# Reading an Interface: Substitutions in a Two-Helix Binder for a Spore Coat U Domain

The target is a spore coat protein U domain-containing protein from Gammaproteobacteria. Every structure and every outcome below is computed: a forecast of how binding changes, not a laboratory measurement.

Target: MKIKQMSLGLLALTACAFTQAETATGSIEISLNVPKLCTISIPNKVVNLNPNGSASNTSYSVTCNTPYTITNKSANYNNFQSNVVHTVDKNVQLKTLITTTGPNNVNVPIQYATGPEFKGQSVDTFKLNVKLAEAVKATQLAGIYKDTYTIDVKY

Starting binder: SNSEEQDKDDLLDLSFAREKLQLYKAHLKKDPDNEEIKKLIKKAEDYIKEILKRLDERKKQQQ

Predicted starting complex, target first:
């Protein structure tokens, strides 16, 4: 049985070639996009004023995954003054004081077009304090007096 | 309302406007080129002047 030397030499050369590996490299990018998002949580949508002029308090929270600014407005704000307005007689109103404080006791002034900045990446609590400027007089027109406090978050 | 009630309302409005004016001026110190705050300062000053004028005119009428 004749063994061909060319076959054995080819196997030896092939074995040497297999010890010198060629490499091919590819890559796949793995990515995630987390969009910017702010949400406002208002557990108590109504704050009742005290007729004796003592303060009423409530809170709300802002949850942002990005830096944001916050402003607040009174719907009845006029001439540097917030008011509650009689729901039947729009000429009858009572002066109010509105104070808002955020994280680290930062004041959020009422009716500013540009508010303070916050870092976000947290659940931020804002405290709303409202009161009448003066106690209700015995002669005050009976009825319901209202204002609307609006919160704007820009991010 | 009578003259005394009008004066009380004007004094309360004056107190609020002066408080806002001081806040605006403090803000402007930190941000001197803020045109919005400059406009608010002017509006507050003009409003305060108007209130003071009303108070003075009523005082003269009570002489």

The starting binder is a small protein of 63 residues that lays two helices against the target. Near the start of helix 1, acidic and basic side chains face charged target residues: the binder's E5 pairs with the target's K137, K8 with E134, and both D9 and D13 with K95. Further along, F16 rests on the target's Q81, L97 and A133, while K20 and Y24 cover F80. Y24 also meets the target's Y112, as do H27 and, from helix 2, I37. Helix 2 adds E36, which hydrogen-bonds to T114 and to the backbone of A113, and A44 and Y47, which lie against F80.

Each candidate below is compared with the parent, meaning the best design so far. Try to guess each outcome before reading on.

## 1. D13S

D13 sits on helix 1 and forms a salt bridge with the target's K95. The substitution puts a small, uncharged serine there.

The candidate is superior by the score and becomes the parent. S13 hardly reaches K95, so the gain does not come from a new contact. Perhaps the second acid is dispensable because D9 already pairs with K95.

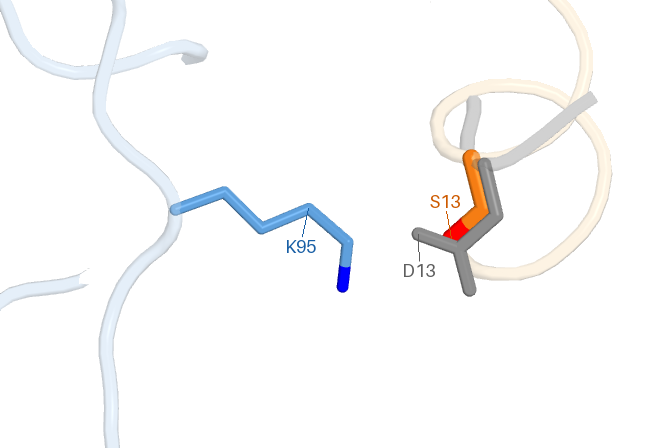
Close-up of D13S, with the old side chain in gray, the new one in orange and the target's K95 in blue. Only one of the repeated predictions is pictured each time, with dashes for its possible hydrogen bonds; the text goes by what most predictions agree on, which may be fewer bonds.

## 2. L23D

L23, on helix 1, makes a greasy contact with the target's P109. Aspartate replaces it with a shorter, charged side chain.

Predicted affinity is essentially unchanged, and the parent stays. D23 has no lasting contact with the target, though E36 now hydrogen-bonds to the backbone of A113. That gain may offset the lost packing.

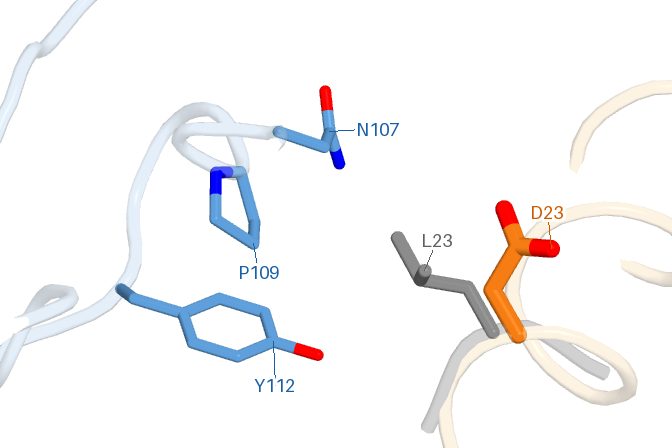
Close-up of L23D, with the target's N107, P109 and Y112.

## 3. L23V+Y24L+Y47F

Three contact residues change together. L23 touches the target's P109, Y24 lies against F80 and Y112, and Y47 on helix 2 covers N79 and F80. Valine trims the first, leucine removes the second's aromatic ring, and phenylalanine removes the third's hydroxyl.

The candidate is predicted to impair binding severely, and the parent is kept. The model no longer places the binder reliably, so there are no new contacts to read. Losing the ring at position 24 is a plausible contributor, but the three effects cannot be separated.

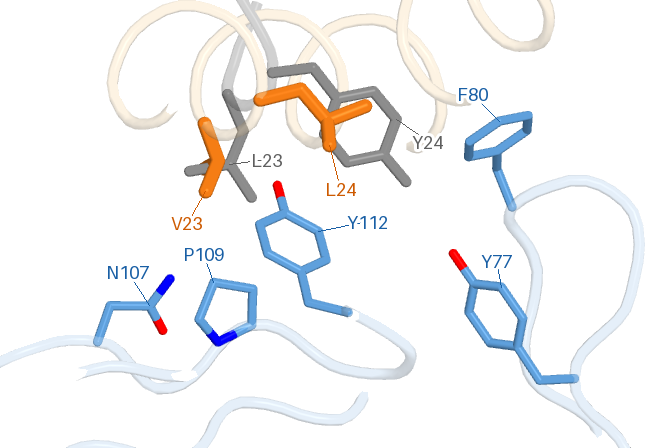
Close-up of L23V and Y24L, with the target's Y77, F80, N107, P109 and Y112.

## 4. Y24W+I37Y+L40M

All three parent residues touch the target's Y112: Y24 from helix 1, which also covers F80, and I37 and L40 from helix 2. The substitutions bring in a larger ring, a new ring and a more flexible chain.

By the score this candidate is far inferior, and the parent stands. No dependable placement remains. Added bulk around Y112 may be hard to accommodate, though no single substitution can be blamed.

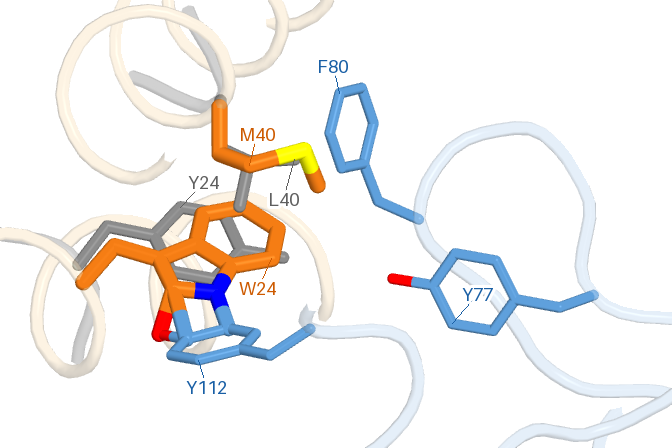
Close-up of Y24W and L40M, with the target's Y77, F80 and Y112.

## 5. D9E+Y24D+E36F

D9 pairs with the target's K95, Y24 packs against F80 and Y112, and E36, at this stage, only grazes A113. Glutamate keeps the charge at position 9, aspartate puts a charge in place of a ring at 24, and phenylalanine does the reverse at 36.

Predicted affinity is much lower, so the parent does not change. The binder's pose is again uncertain. A charged side chain is a poor match for the aromatic F80 and Y112, which makes Y24D a suspect, not a proven cause.

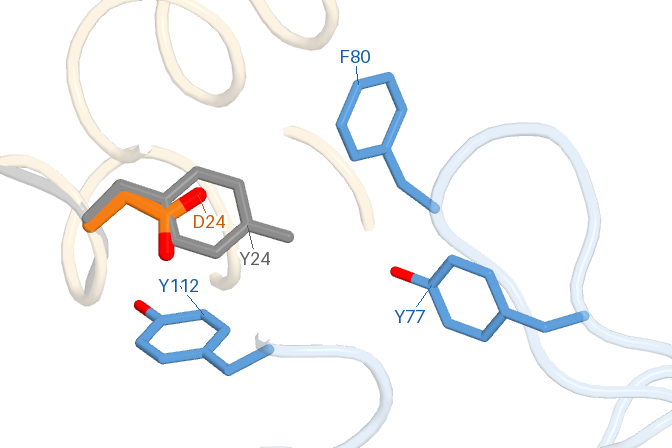
Close-up of Y24D, laid onto the earlier design's pose, with the target's Y77, F80 and Y112.

## 6. Y47L

Y47, on helix 2, rests on the target's N79 and F80. Leucine is still hydrophobic but has neither the ring nor the hydroxyl.

The substitution is predicted to impair binding by a wide margin, and the parent remains. The model loses confidence in where the binder sits. Here one change acts alone, so the result points to position 47 itself: the aromatic side chain probably suits N79 and F80 better than a branched aliphatic one.

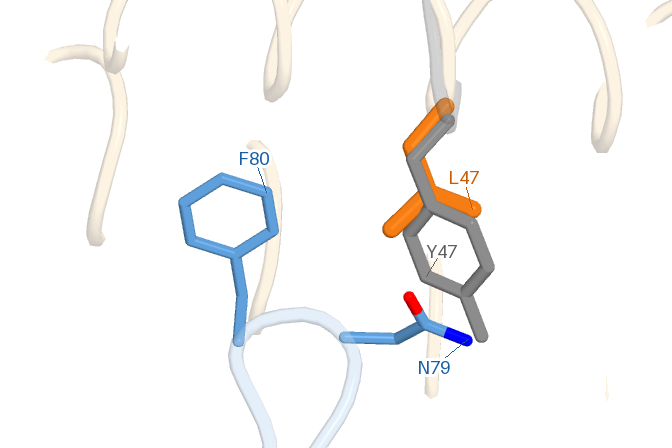
Close-up of Y47L, with the target's N79 and F80.

## 7. I37A

I37, on helix 2, packs against the target's Y112. Alanine cuts the side chain down to a single methyl group.

This candidate is superior by a large margin and becomes the parent. A37 makes only slight contact with Y112, but its neighbors do more: N34 hydrogen-bonds to Y112, while E36 packs on Y112 and hydrogen-bonds to the backbone of A113. The smaller side chain likely makes room for them.

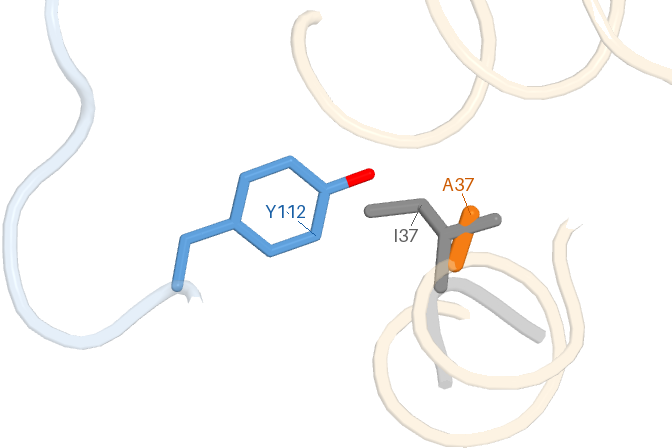
Close-up of I37A, with the target's Y112.

## 8. A44V

A44, on helix 2, lies against the target's F80. Valine offers a slightly larger hydrophobic surface at the same place.

Predicted affinity barely moves, and the parent is retained. V44 still packs on F80, but K20 gives up its contact with F80 and L12 its contact with E134. Extra bulk here may simply trade one contact for others.

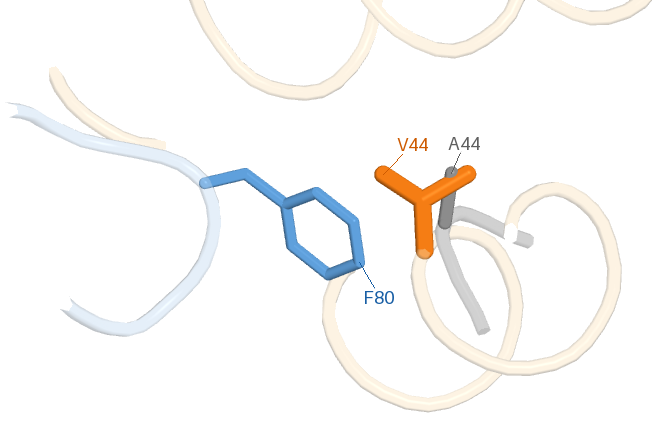
Close-up of A44V, with the target's F80.

## 9. A44R

The same alanine, still set against the target's F80, now gives way to arginine, which is long and positively charged.

The candidate is far inferior by the score, and the parent holds. No trustworthy placement survives. Since valine is tolerated here, the trouble probably lies in arginine's length, its charge or both.

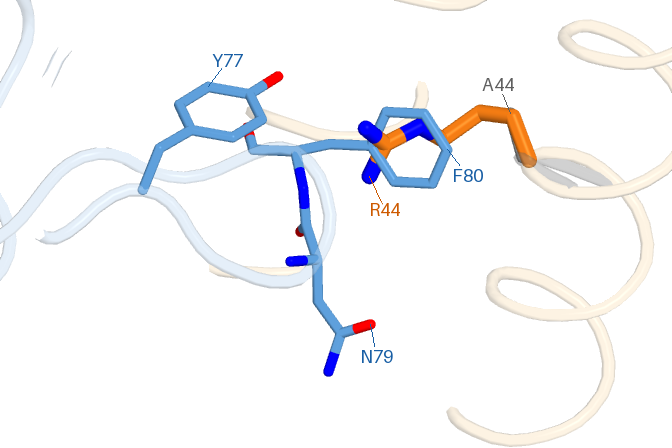
Close-up of A44R, laid onto the earlier design's pose, with the target's Y77, N79 and F80.

## 10. E5D+A17S+K20A

These three lie on helix 1. E5 forms a salt bridge with the target's K137, A17 just reaches F80, and K20 packs along F80. Aspartate shortens the acid, serine adds a polar group, and alanine removes nearly all of the lysine.

Binding is predicted to suffer badly, leaving the parent in place. The modelled pose is unreliable. Losing K20's cover over F80 could contribute, but the candidate does not isolate it.

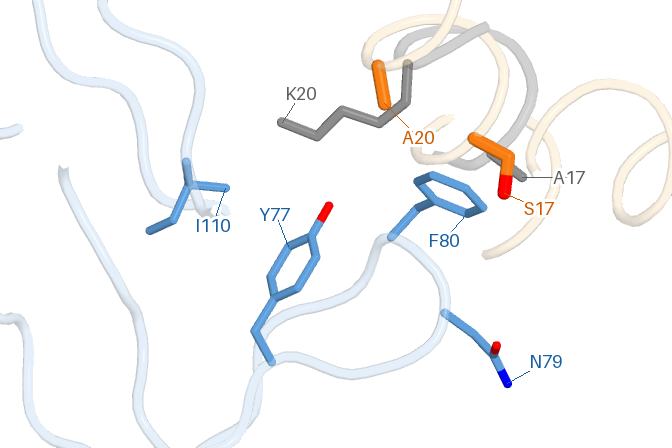
Close-up of A17S and K20A, with the target's Y77, N79, F80 and I110.

## 11. E45K

E45 is on helix 2 and has no lasting contact with the target. Lysine reverses its charge.

The prediction is practically level with the parent, which is kept. K45 finds no stable partner either, so a small effect is unsurprising.

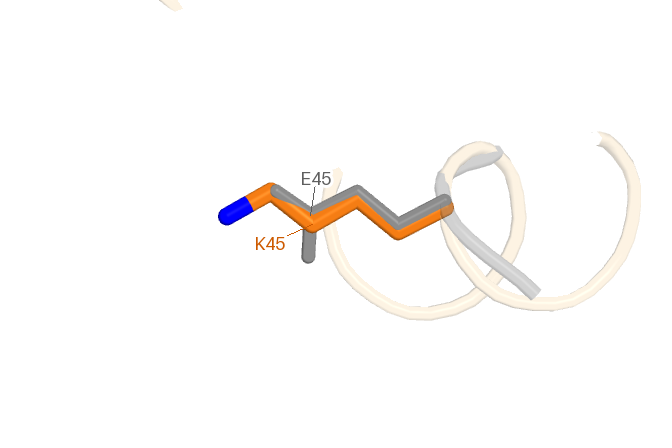
Close-up of E45K, where no target residue is close enough to be drawn.

## 12. L11M

L11, on helix 1, also has no steady contact with the target. Methionine is a hydrophobic residue of similar size, but more flexible.

Predicted affinity stays about where it was, and so does the parent. M11 does not engage the target, and the exchange of one hydrophobic side chain for another is mild.

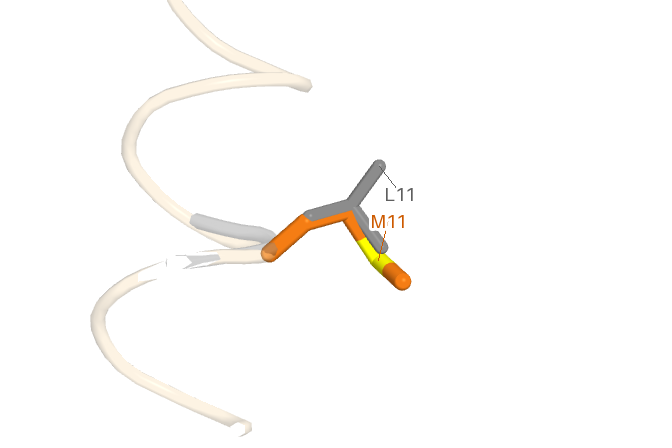
Close-up of L11M, where no target residue is close enough to be drawn.

## 13. L23F+K39R+I51V

L23 touches the target's P109. K39 and I51, both on helix 2, have no steady target contact. Phenylalanine enlarges the first, arginine preserves the charge of the second, and valine slightly trims the third.

The candidate is predicted to improve binding, and it becomes the parent. F23 packs on both P109 and Y112. Elsewhere, A17 now packs on F80 and H27 on T114, while N34 moves its hydrogen bond from Y112 to T114. The broader aromatic contact is a likely contributor, but the shares of K39R and I51V remain unknown.

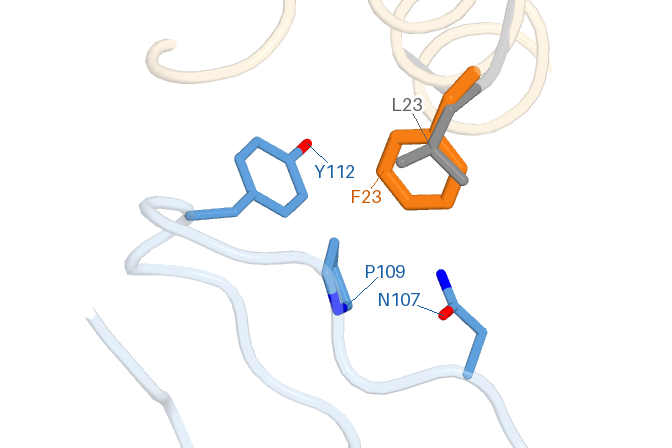
Close-up of L23F, with the target's N107, P109 and Y112.

## 14. E5D+L12I+F23Y

All three parent residues are at work on helix 1: E5 pairs with the target's K137, L12 packs on K95 and E134, and F23 covers P109 and Y112. Each substitution is conservative, with a shorter acid, a differently branched aliphatic and a ring that gains a hydroxyl.

The score shows no meaningful difference, and the parent stays. D5 keeps the salt bridge and Y23 keeps both of its contacts, while I12 holds E134 but lets go of K95. Similar chemistry probably preserves most of the interface.

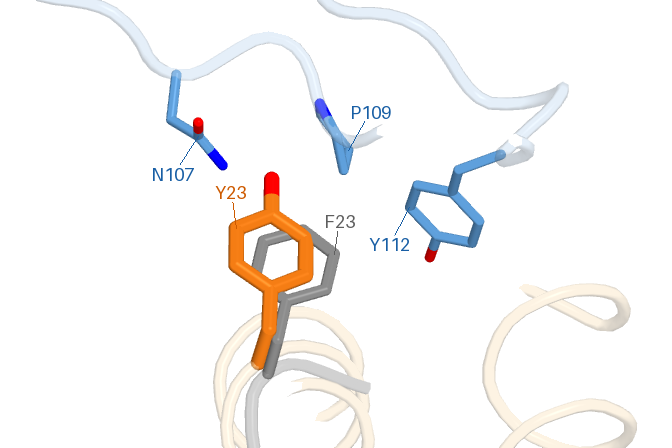
Close-up of F23Y, with the target's N107, P109 and Y112.

## 15. A37L

Position 37 returns, now holding the alanine that only brushes the target's Y112. Leucine restores a large hydrophobic side chain.

The candidate is much inferior by the score, so the parent is unchanged. L37 does pack on Y112, yet Y24 loses its contact there, and H27 loses both its packing and its hydrogen bond to the same residue. The added bulk appears to displace better partners.

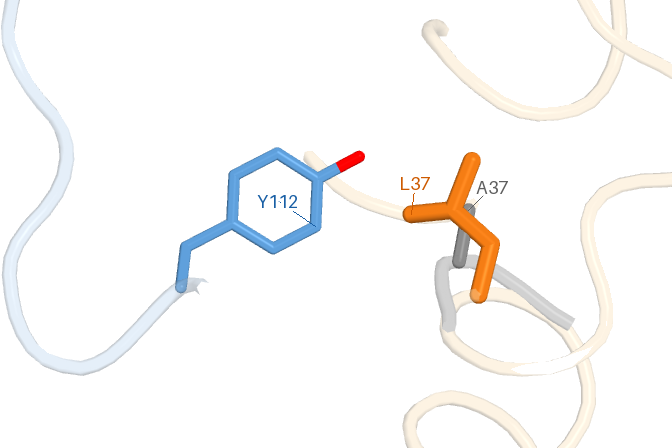
Close-up of A37L, with the target's Y112.

## 16. A37M

The same alanine beside the target's Y112 is replaced by methionine, which is long, flexible and hydrophobic.

Predicted affinity drops sharply, and the parent is kept. The model offers no firm placement to inspect. As with leucine, size is the likeliest objection.

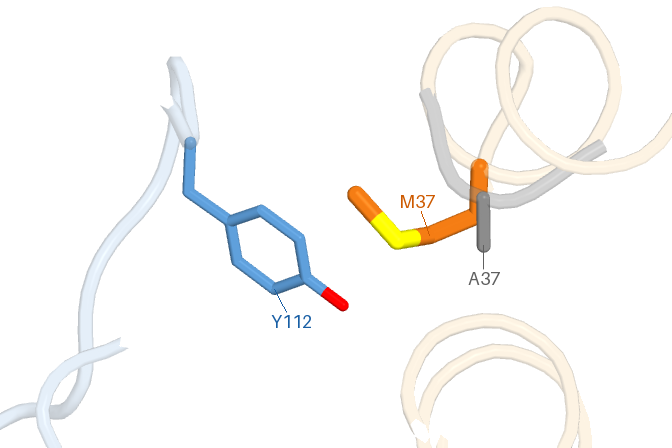
Close-up of A37M, with the target's Y112.

## 17. K20Y

K20, on helix 1, lies along the target's F80. Tyrosine swaps its flexible, charged chain for a rigid ring.

The substitution is predicted to impair binding strongly, and the parent stands. Confidence in the pose disappears. An aromatic residue might seem a natural partner for F80, but this one may be too bulky or rigid for the space.

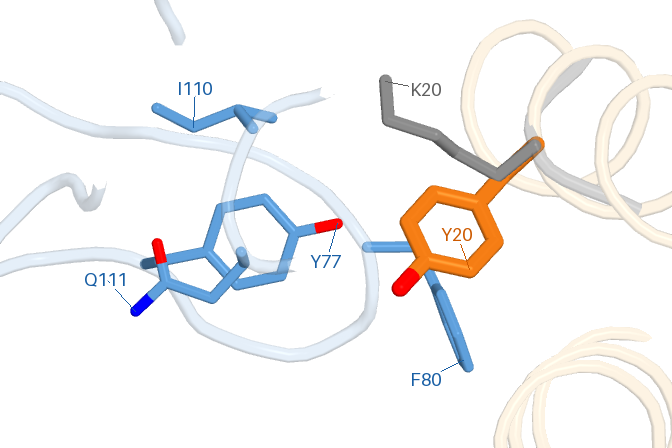
Close-up of K20Y, laid onto the earlier design's pose, with the target's Y77, F80, I110 and Q111.

## 18. Y24A

Y24, on helix 1, packs against the target's F80 and Y112. Alanine removes the ring and leaves almost nothing to reach either one.

The candidate falls far below the parent by the score, and the parent remains. The binder has no reliable modelled position. With only one change made, the loss can be assigned to position 24, most likely because the ring's contact with two aromatic residues is gone.

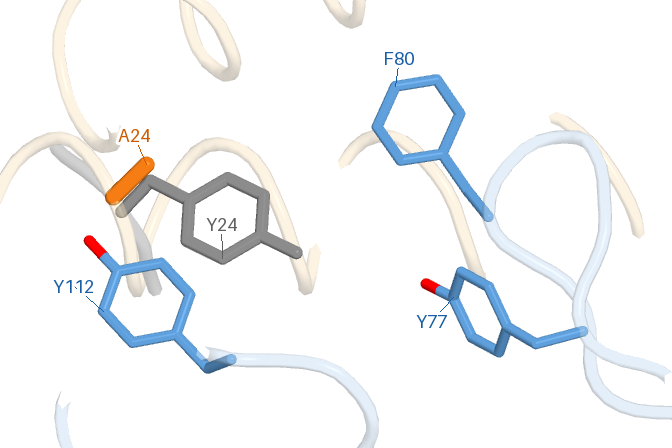
Close-up of Y24A, with the target's Y77, F80 and Y112.

## The best design

The overall best is the candidate from section 13. It carries D13S, I37A, L23F, K39R and I51V, and its predicted affinity is far higher than the starting binder's.

Final binder: SNSEEQDKDDLLSLSFAREKLQFYKAHLKKDPDNEEAKRLIKKAEDYIKEVLKRLDERKKQQQ

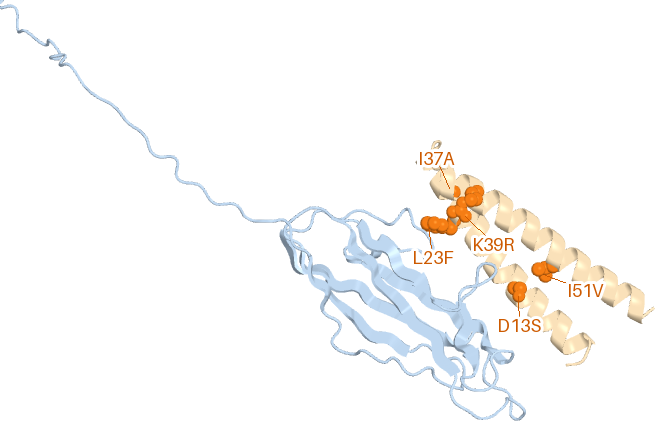
The whole final complex, with the target in pale blue, the binder in pale orange and the side chains that differ from the start as orange spheres.

## What this target wants from a binder

The predictions favor aromatic side chains over the target's F80 and Y112. Tyrosine at position 24 matters most clearly, since alanine alone undoes the predicted pose; at position 47, tyrosine is likewise favored over leucine. Whether phenylalanine could serve at 47 is unresolved, because it was tried only alongside other changes.

Position 37 calls for a small residue. Alanine outperforms isoleucine, and leucine and methionine both do badly, so filling space near Y112 is not a benefit in itself. Position 44 accepts alanine or valine, but not arginine. Position 20 favors lysine over tyrosine, while the case against alanine there is confounded.

Position 23 is more forgiving. Phenylalanine appears in the best design and tyrosine in a near-equal one, yet aspartate also matched its leucine parent, so an aromatic residue is a reasonable choice, not a proven need.

At the charged edge, the final model keeps acids at positions 5 and 9 facing K137 and K95, and K8 facing E134. More charge is not always better, as D13S shows. E36 is worth keeping for its hydrogen bonds to A113 and T114, though no candidate tests it alone. Above all, the predictions advise against adding bulk beside Y112 or stripping the rings that cover F80.